Researcher: The target is a stress-response A/B barrel domain-containing protein from leotiomyceta, possibly just one domain of it, and the binder is a 94-residue minibinder.

Target sequence: MATHGISRVSIFRIPRVEDQEVVLEEFKKLKQCALKDGKPYILSVKAGRSLEDARNQDYSVVLQTTFDSLEDMQFFDNECQFHVRVKKLVAPRISPPPVVVFFKDVVSDSTA

Starting binder: GLSEEELEREVREFLELLEEPHREYGNYKLLYVKREPDKSLNVYDAKGDWVNSLFVESVSVEEAVRRAKEYFRRKGINVEVKPAEEGKRYRRMF

In silico complex, binder last:
């Protein structure tokens, strides 16, 4: 209901379907396995293949994560060892560049 | 430090990653190499867009640059390689 924190969208060009499967399976582990001080810190994880559309520009896999704070997102970027493991698996499988955007939701409160 | 064998293995892994099939390095005129806070050794194009991440911890940026230059020279690939520049923005993989 109430929205806060940081939303992050990461999109990737992964040309091979087999690689898409491997990456998505690894993304399934993020919420439970990415730890800060021994505890899960990513609030939500959603991921999937893009649905067919010419506007995709070959971006075929989307990862959506939310964090409680900018500090937690910066931990994801700079310190999280599970994220490093994920990057190691993802990097050889994508066609550069990926796109990463993060933001605070300002729409959910527009009815006030 | 690392043993000579461990260092040689990491350098070999770096060089092998340069040959990955999704990277057509002949399409770049300039690449930058940067050590990131997460310890990855990242390669960026002239605009600062991510090209590759190399997960080799004991290879310095300077050694990676020297090795990449030699690799591209042997392959006949006309690409300049430099350490990342201060003040330039680089867009990490994710």
């Amino acid at each position: 209901m109430a929205t806060h924190g940081i939303s992050r969208v990461s999109i990737f060009r992964i040309p091979r379907v087999e690689d898409q499967e491997v990456v998505l399976e690894e993304f399934k582990k993020l919420k439970q396995c990415a730890l800060k001080d021994g505890k899960p810190y990513i609030l939500s994880v959603k991921a999937g293949r893009s649905l067919e559309d010419a506007r995709n520009q070959d971006y075929s896999v989307v990862l959506q994560t939310t964090f409680d704070s900018l500090e937690d997102m910066q931990f994801f970027d700079n310190e999280c060892q599970f994220h490093v493991r994920v990057k190691k698996l993802v990097a050889p499988r994508i066609s550069p560049p990926p796109v990463v955007v993060f933001f605070k939701d300002v729409v959910s409160d527009s009815t006030a | 430090g690392l043993s000579e064998e461990e260092l040689e293995r990491e350098v070999r892994e770096f060089l092998e990653l340069l040959e990955e099939p999704h990277r057509e390095y002949g399409n770049y005129k300039l690449l930058y190499v940067k050590r990131e806070p997460d310890k990855s050794l990242n390669v960026y194009d002239a605009k600062g867009d991510w090209v590759n991440s190399l997960f080799v911890e004991s290879v310095s940026v300077e050694e990676a640059v020297r090795r990449a230059k030699e690799y591209f020279r042997r392959k006949g690939i006309n690409v300049e390689v430099k350490p990342a520049e201060e003040g330039k923005r680089y867009r990490r993989m994710f």

Where does the binder sit?

Modeller: All structures and binding outcomes here are computed predictions, not measurements. The site spans the target's helical stretch from D77 to A91, the following loop through P98, and a pocket lined by F12, F27 and V86. Binder F94 occupies that pocket, with W50, F55 and M93 on the adjoining surface.

Researcher: What happens with L17V/S40T/M93F? Binder loop residue M93 rests against target K87, A91 and I94, while L17 in helix 1 and S40 in strand 2 have no lasting contacts.

Modeller: The combination is predicted to be beneficial and becomes the working design. F93 keeps methionine's partners and adds target V90 and P98. Binder F55 gains target A91, T40 grazes target V84, and V17 stays clear. The ring probably fills this hydrophobic patch better, though its contribution isn't isolated.

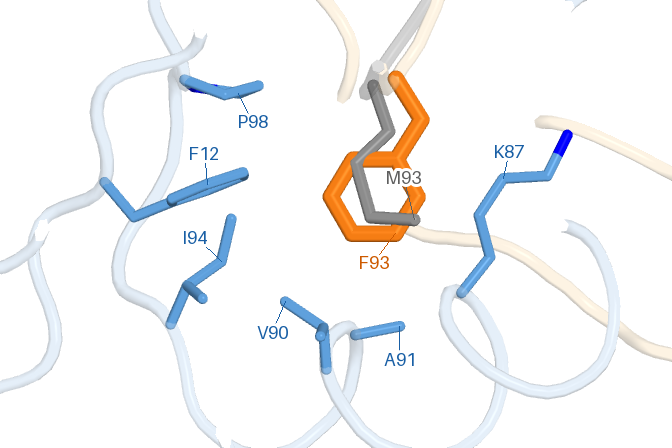
Binder M93F, with the old side chain gray, the new one orange, and target residues including V90, I94 and P98 blue. Dashes in these pictures mark polar contacts in a single prediction; the text follows the consensus of the predictions, so the two can differ.

Researcher: And R23N/F94K? Binder R23, in helix 1, hydrogen-bonds to the backbone of target A91 and I94 and touches P96. Terminal F94 nestles among target F12, F27, H83, V86, K87 and V90.

Modeller: That is predicted to be strongly deleterious. N23 loses arginine's contacts. K94 forms a salt bridge with target D77 and backbone hydrogen bonds to R8 and H83, but gives up the hydrophobic packing. Those polar contacts apparently cannot make up for the combined losses.

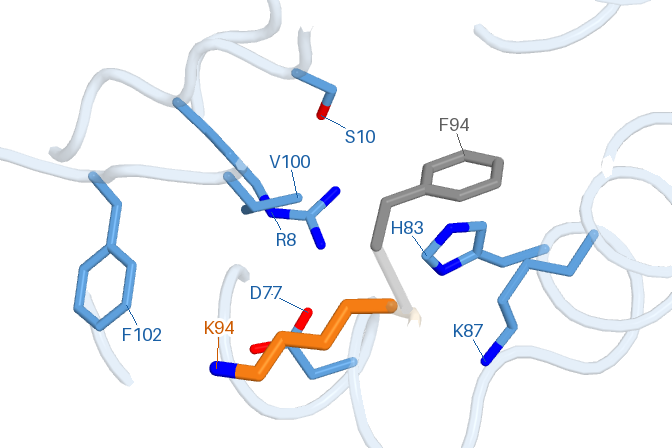
Binder F94K, shown with target R8, D77 and H83.

Researcher: What about F55W/R92T, both in loops? Binder F55 lies across target V84, K87, K88 and A91, and R92 hydrogen-bonds to target N78 and the D77 backbone.

Modeller: The prediction is strongly deleterious. T92 has no stable partner, and W55 keeps the helix contacts except target A91. Threonine is probably too short to replace arginine's bonds, and tryptophan may also fit less well.

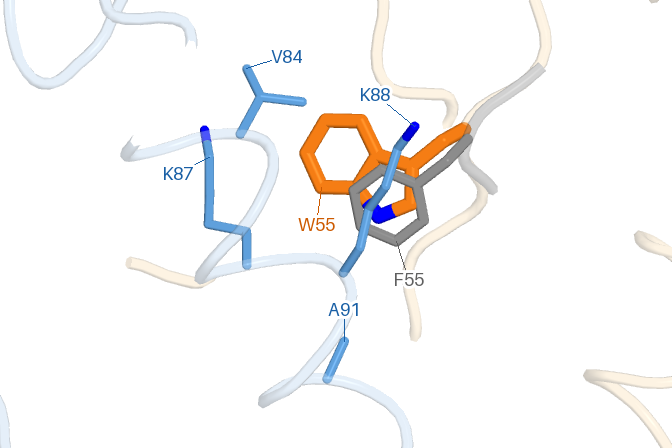
Binder F55W beside target V84, K87, K88 and A91.

Researcher: How does V51F/F94Y fare? Binder V51, in strand 3, just brushes target P96, while F94 fills the pocket.

Modeller: This pair is predicted to be strongly deleterious. F51 still only brushes target P96. Y94 stays against target F12, H83, K87 and V90 but loses F27 and V86. Its hydroxyl may be unwelcome in the pocket's nonpolar depths, although V51F could also disturb the binder.

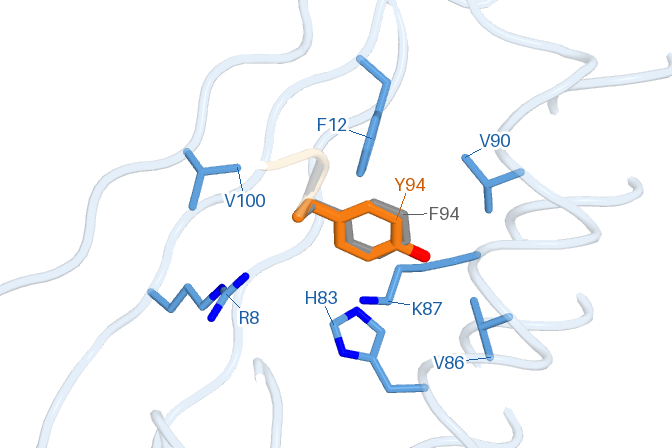
Binder F94Y among target F12, H83, V86 and V90.

Researcher: Take T40I/W50M. Binder T40 grazes target V84, and loop residue W50 covers target A91, I94, P96 and P98.

Modeller: It is predicted to be severely deleterious, and the binder cannot be placed reliably, so new contacts are unknown. Aromatic rings stack well against prolines, and methionine may be a poor substitute for that broad face.

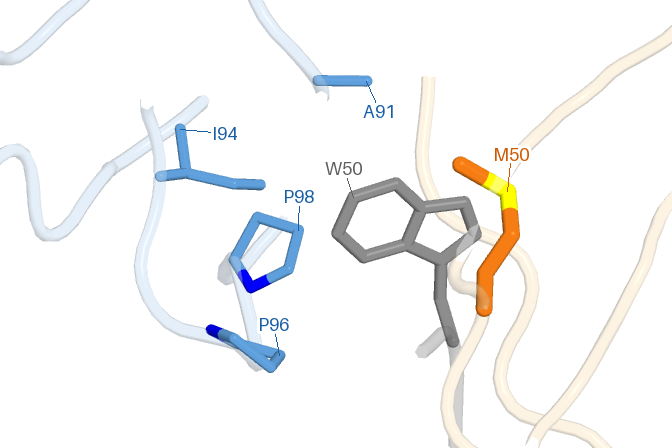
Binder W50M with target A91, I94, P96 and P98.

Researcher: What of F93W/F94L? Binder F93 touches target K87, V90, A91, I94 and P98, next to F94 in the pocket.

Modeller: Together they are predicted to be deleterious. W93 keeps those partners and adds target F12. L94 retains target F12, V86, K87 and V90 but no longer reaches F27. Leucine suits a greasy pocket, but probably fills this one less completely.

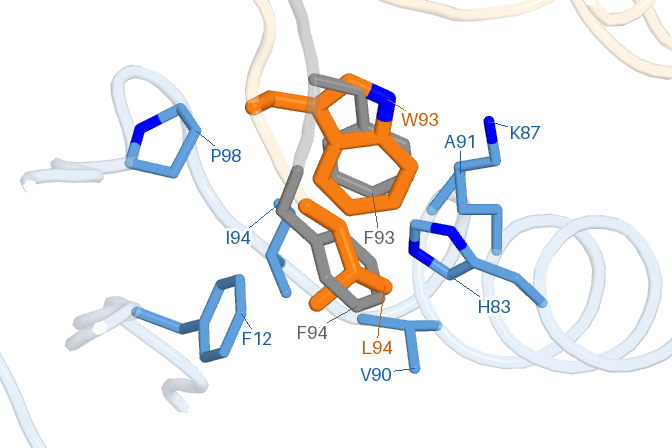
Binder F93W/F94L with target F12, H83, V90 and P98.

Researcher: And K39G/F93W? Binder K39, in strand 2, has no regular partner, and F93 sits on the patch around target V90 and P98.

Modeller: This design is predicted to be deleterious. W93 touches the same residues as phenylalanine, and G39 touches none. Binder F94 gains a backbone hydrogen bond to target R8 but loses V90. Tryptophan might crowd its neighbour, or glycine might loosen the strand.

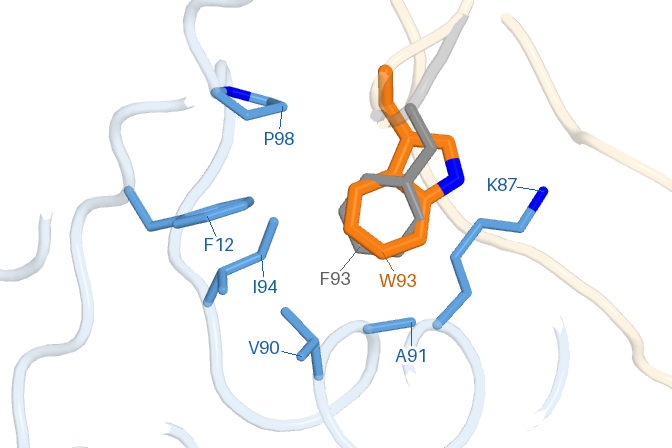
Binder F93W beside target K87, V90, I94 and P98.

Researcher: What does W50L/F55Y do? Binder W50 covers the target's proline-rich loop, and F55 leans on its helix from V84 to A91.

Modeller: The predicted effect is strongly deleterious, with no trustworthy arrangement of the complex. Leucine offers less surface than tryptophan and tyrosine adds a polar group, so either could contribute.

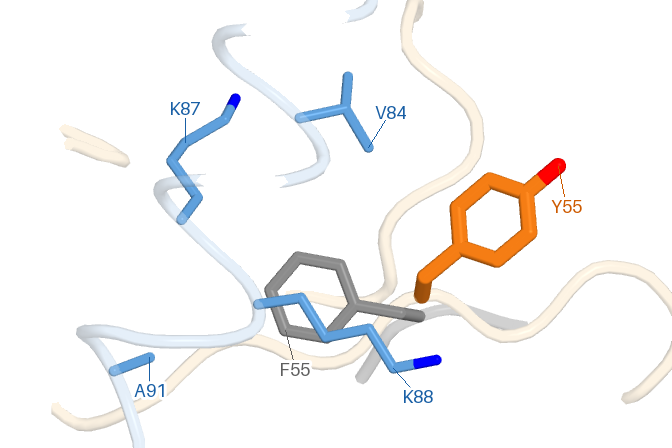
Binder F55Y with target V84, K87, K88 and A91.

Researcher: And H22M/W50L? Binder H22, in helix 1, touches target P92, while W50 lies over target A91, I94, P96 and P98.

Modeller: This too is predicted to be strongly deleterious, and the binder's position is uncertain. Every design replacing W50 shares that result, suggesting that its large ring anchors the interface, though it is never replaced alone.

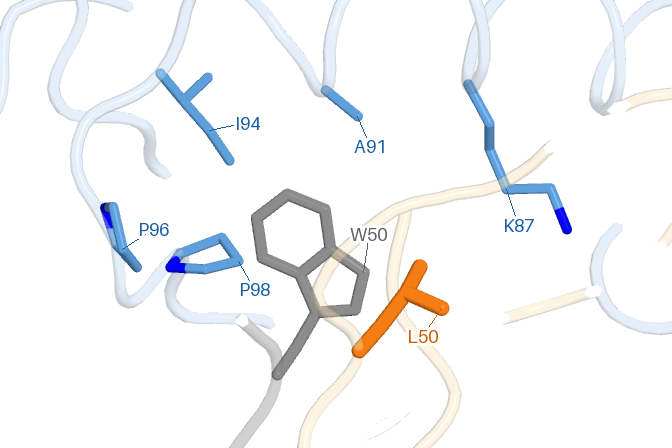
Binder W50L near target A91, I94, P96 and P98.

Researcher: How about R12E/H22L, both in helix 1? Binder R12 has no persistent contact, and H22 meets target P92.

Modeller: The pair is predicted to be deleterious. Neither new residue engages the target. Binder T40 settles against target V84, but R23 loses its hold on target A91, I94 and P96. Helix 1 may sit less favorably against that loop.

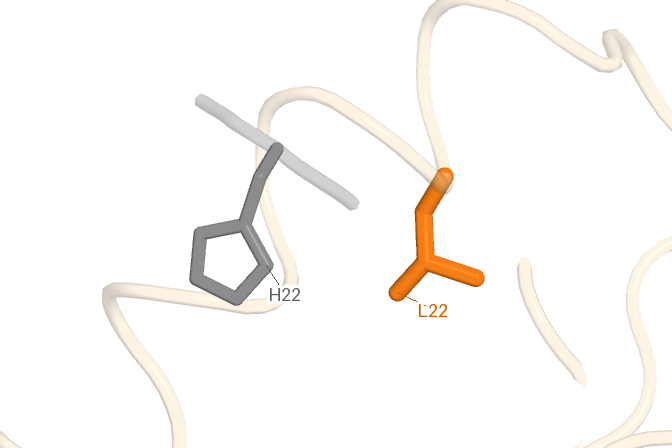
Binder H22L, with the old binder overlaid on the new pose and no target residue near enough to draw.

Researcher: What about L7V/K39G? Neither binder L7, in helix 1, nor K39 steadily touches the target.

Modeller: These replacements are predicted to be deleterious. Both positions remain out of contact. Binder E10 gains a salt bridge with target K88, while H22 leaves target P92, R23 loses its bond to target I94, and R92 stops packing against target D77. Both designs containing K39G fall behind, consistent with glycine destabilizing the strand.

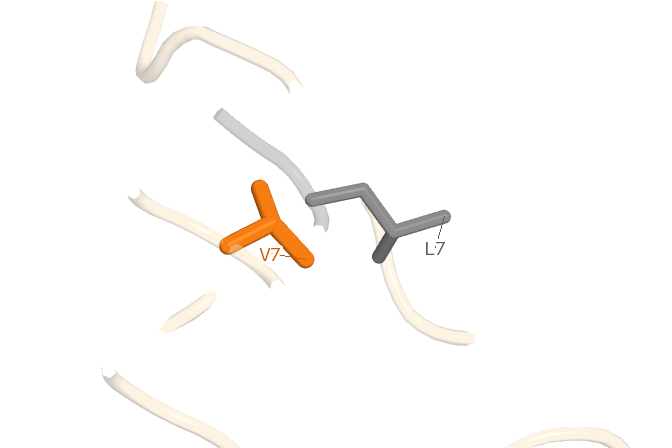
Binder L7V, with the old binder superimposed on the new pose and no target residue within drawing range.

Researcher: And E20R/K82R? Binder E20, in helix 1, skims target P92, and K82, in strand 4, has no stable contact.

Modeller: This is predicted to be beneficial, and both replacements enter the working design. R20 still only skims target P92, and R82 stays clear. Binder E10 pairs with target K88 and H22 leaves target P92. Binder R23 trades its bonds to the target backbone for contact with the like-charged target R13. These mixed changes don't readily explain the gain.

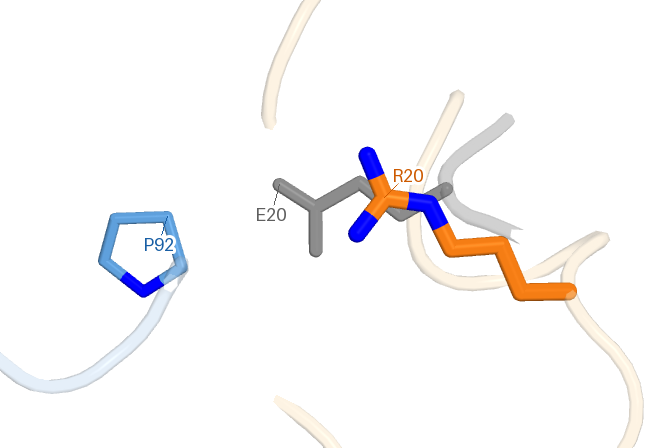
Binder E20R near target P92, with the old binder overlaid on the new pose.

Researcher: What follows from L7V/P21K? Both binder positions are in helix 1, without steady target contacts.

Modeller: The result is predicted to be beneficial, making this the working design. K21 hydrogen-bonds to the backbone of target A91 and lies against P96, while V7 stays clear. Binder V17 and R20 now engage target P92, and Y25 hydrogen-bonds to target S95, though R23 loses target R13 and D58. Removing proline may regularize the helix, while lysine supplies a long hydrogen-bond donor. L7V appears in both a gain and a loss, so its role is unclear.

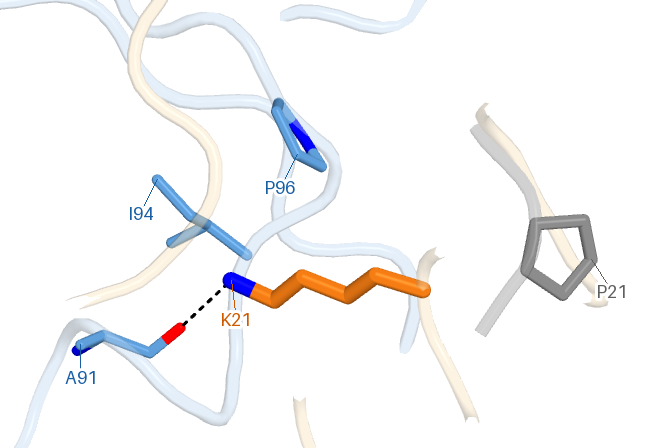
Binder P21K with target A91, I94 and P96, the old binder overlaid on the new pose.

Researcher: Consider K21V/F55E. Binder K21 meets target A91 and P96, and F55 covers target V84, K87, K88 and A91.

Modeller: A strongly deleterious effect is predicted. V21 keeps target P96 but loses the hydrogen bond. E55 touches only target V84 and K88, with no salt bridge. Despite its lysines, this patch seems to favor packing against their hydrocarbon stems over charge pairing.

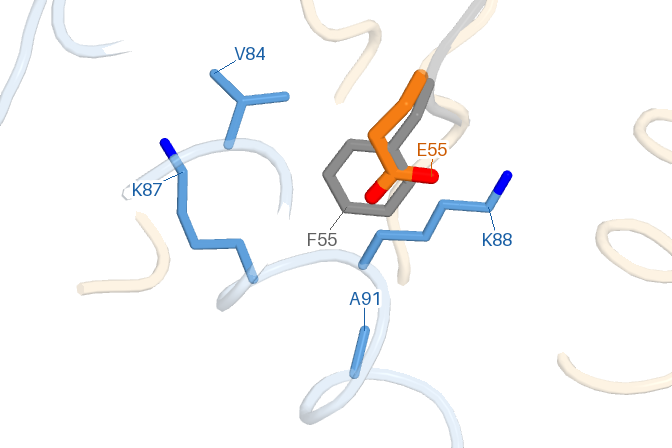
Binder F55E beside target V84, K87, K88 and A91.

Researcher: And F55K/F93Q? Both binder rings touch target K87 and A91, with F93 extending to target V90, I94 and P98.

Modeller: That design is predicted to be strongly deleterious. K55 loses the packing and puts its positive charge near target K87, while Q93 keeps only target P98. Binder F94 loses target S10 and picks up A91, I94 and P98, as though shifting toward the vacated patch. Lost hydrophobic coverage and repulsion probably both matter.

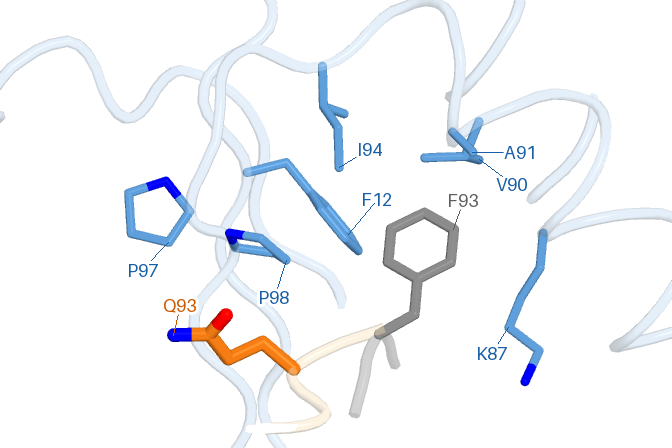
Binder F93Q with target K87, V90, I94 and P98.

Researcher: What about D38V/F94Q? Binder loop residue D38 touches target N78 and V84, bonds to the N78 backbone and forms a salt bridge with K87. Binder F94's pocket contacts here include target S10, F12, F27 and L63.

Modeller: The pair is predicted to be deleterious. V38 rests against target N78, E79 and V84 without either polar link. Q94 makes backbone hydrogen bonds to target R8 and H83 and touches R8 and V100, abandoning the deeper pocket. Losing either the salt bridge or the buried ring could account for this.

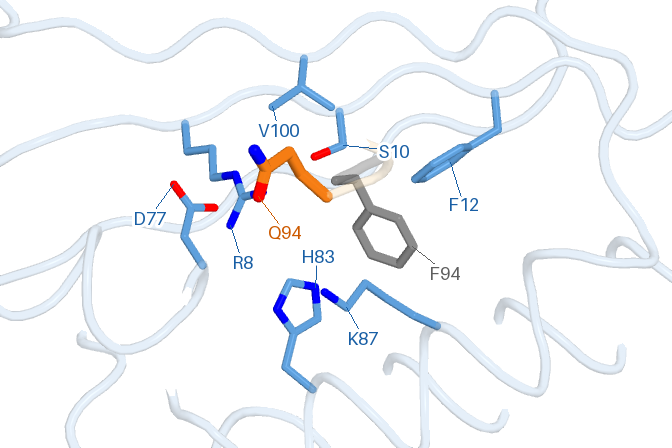
Binder F94Q among target R8, F12, H83 and V100.

Researcher: Which design comes out best overall?

Modeller: The working design carrying L7V/L17V/E20R/P21K/S40T/K82R/M93F. Together these replacements are predicted to be strongly beneficial relative to the start, and the interface is modelled with confidence.

Final binder: GLSEEEVEREVREFLEVLERKHREYGNYKLLYVKREPDKTLNVYDAKGDWVNSLFVESVSVEEAVRRAKEYFRRKGINVEVRPAEEGKRYRRFF

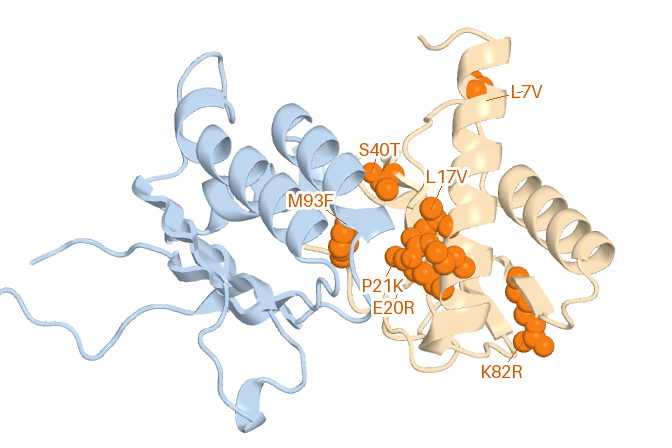
The whole final complex, with the target pale blue, the binder pale orange, and side chains differing from the start as orange spheres.

Researcher: So what does this target want from a binder?

Modeller: Since replacements always come in groups, individual preferences are inferences. The predictions favor an aromatic core on the binder: F94 in the pocket by target F12 and F27, F93 over target V90 and P98, F55 along the target helix, and W50 against its proline-rich loop.

Around that core they favor polar links: binder R92 to target D77 and N78, binder D38 and E10 to target K87 and K88 respectively, and binder R20, K21 and Y25 to the target stretch from A91 to S95.

They disfavor designs that shrink binder W50, shorten R92, put glycine in strand 2, or place charged or polar side chains at 55, 93 or 94. Designs with larger rings at those positions also fare worse, so phenylalanine is the best-supported choice at each.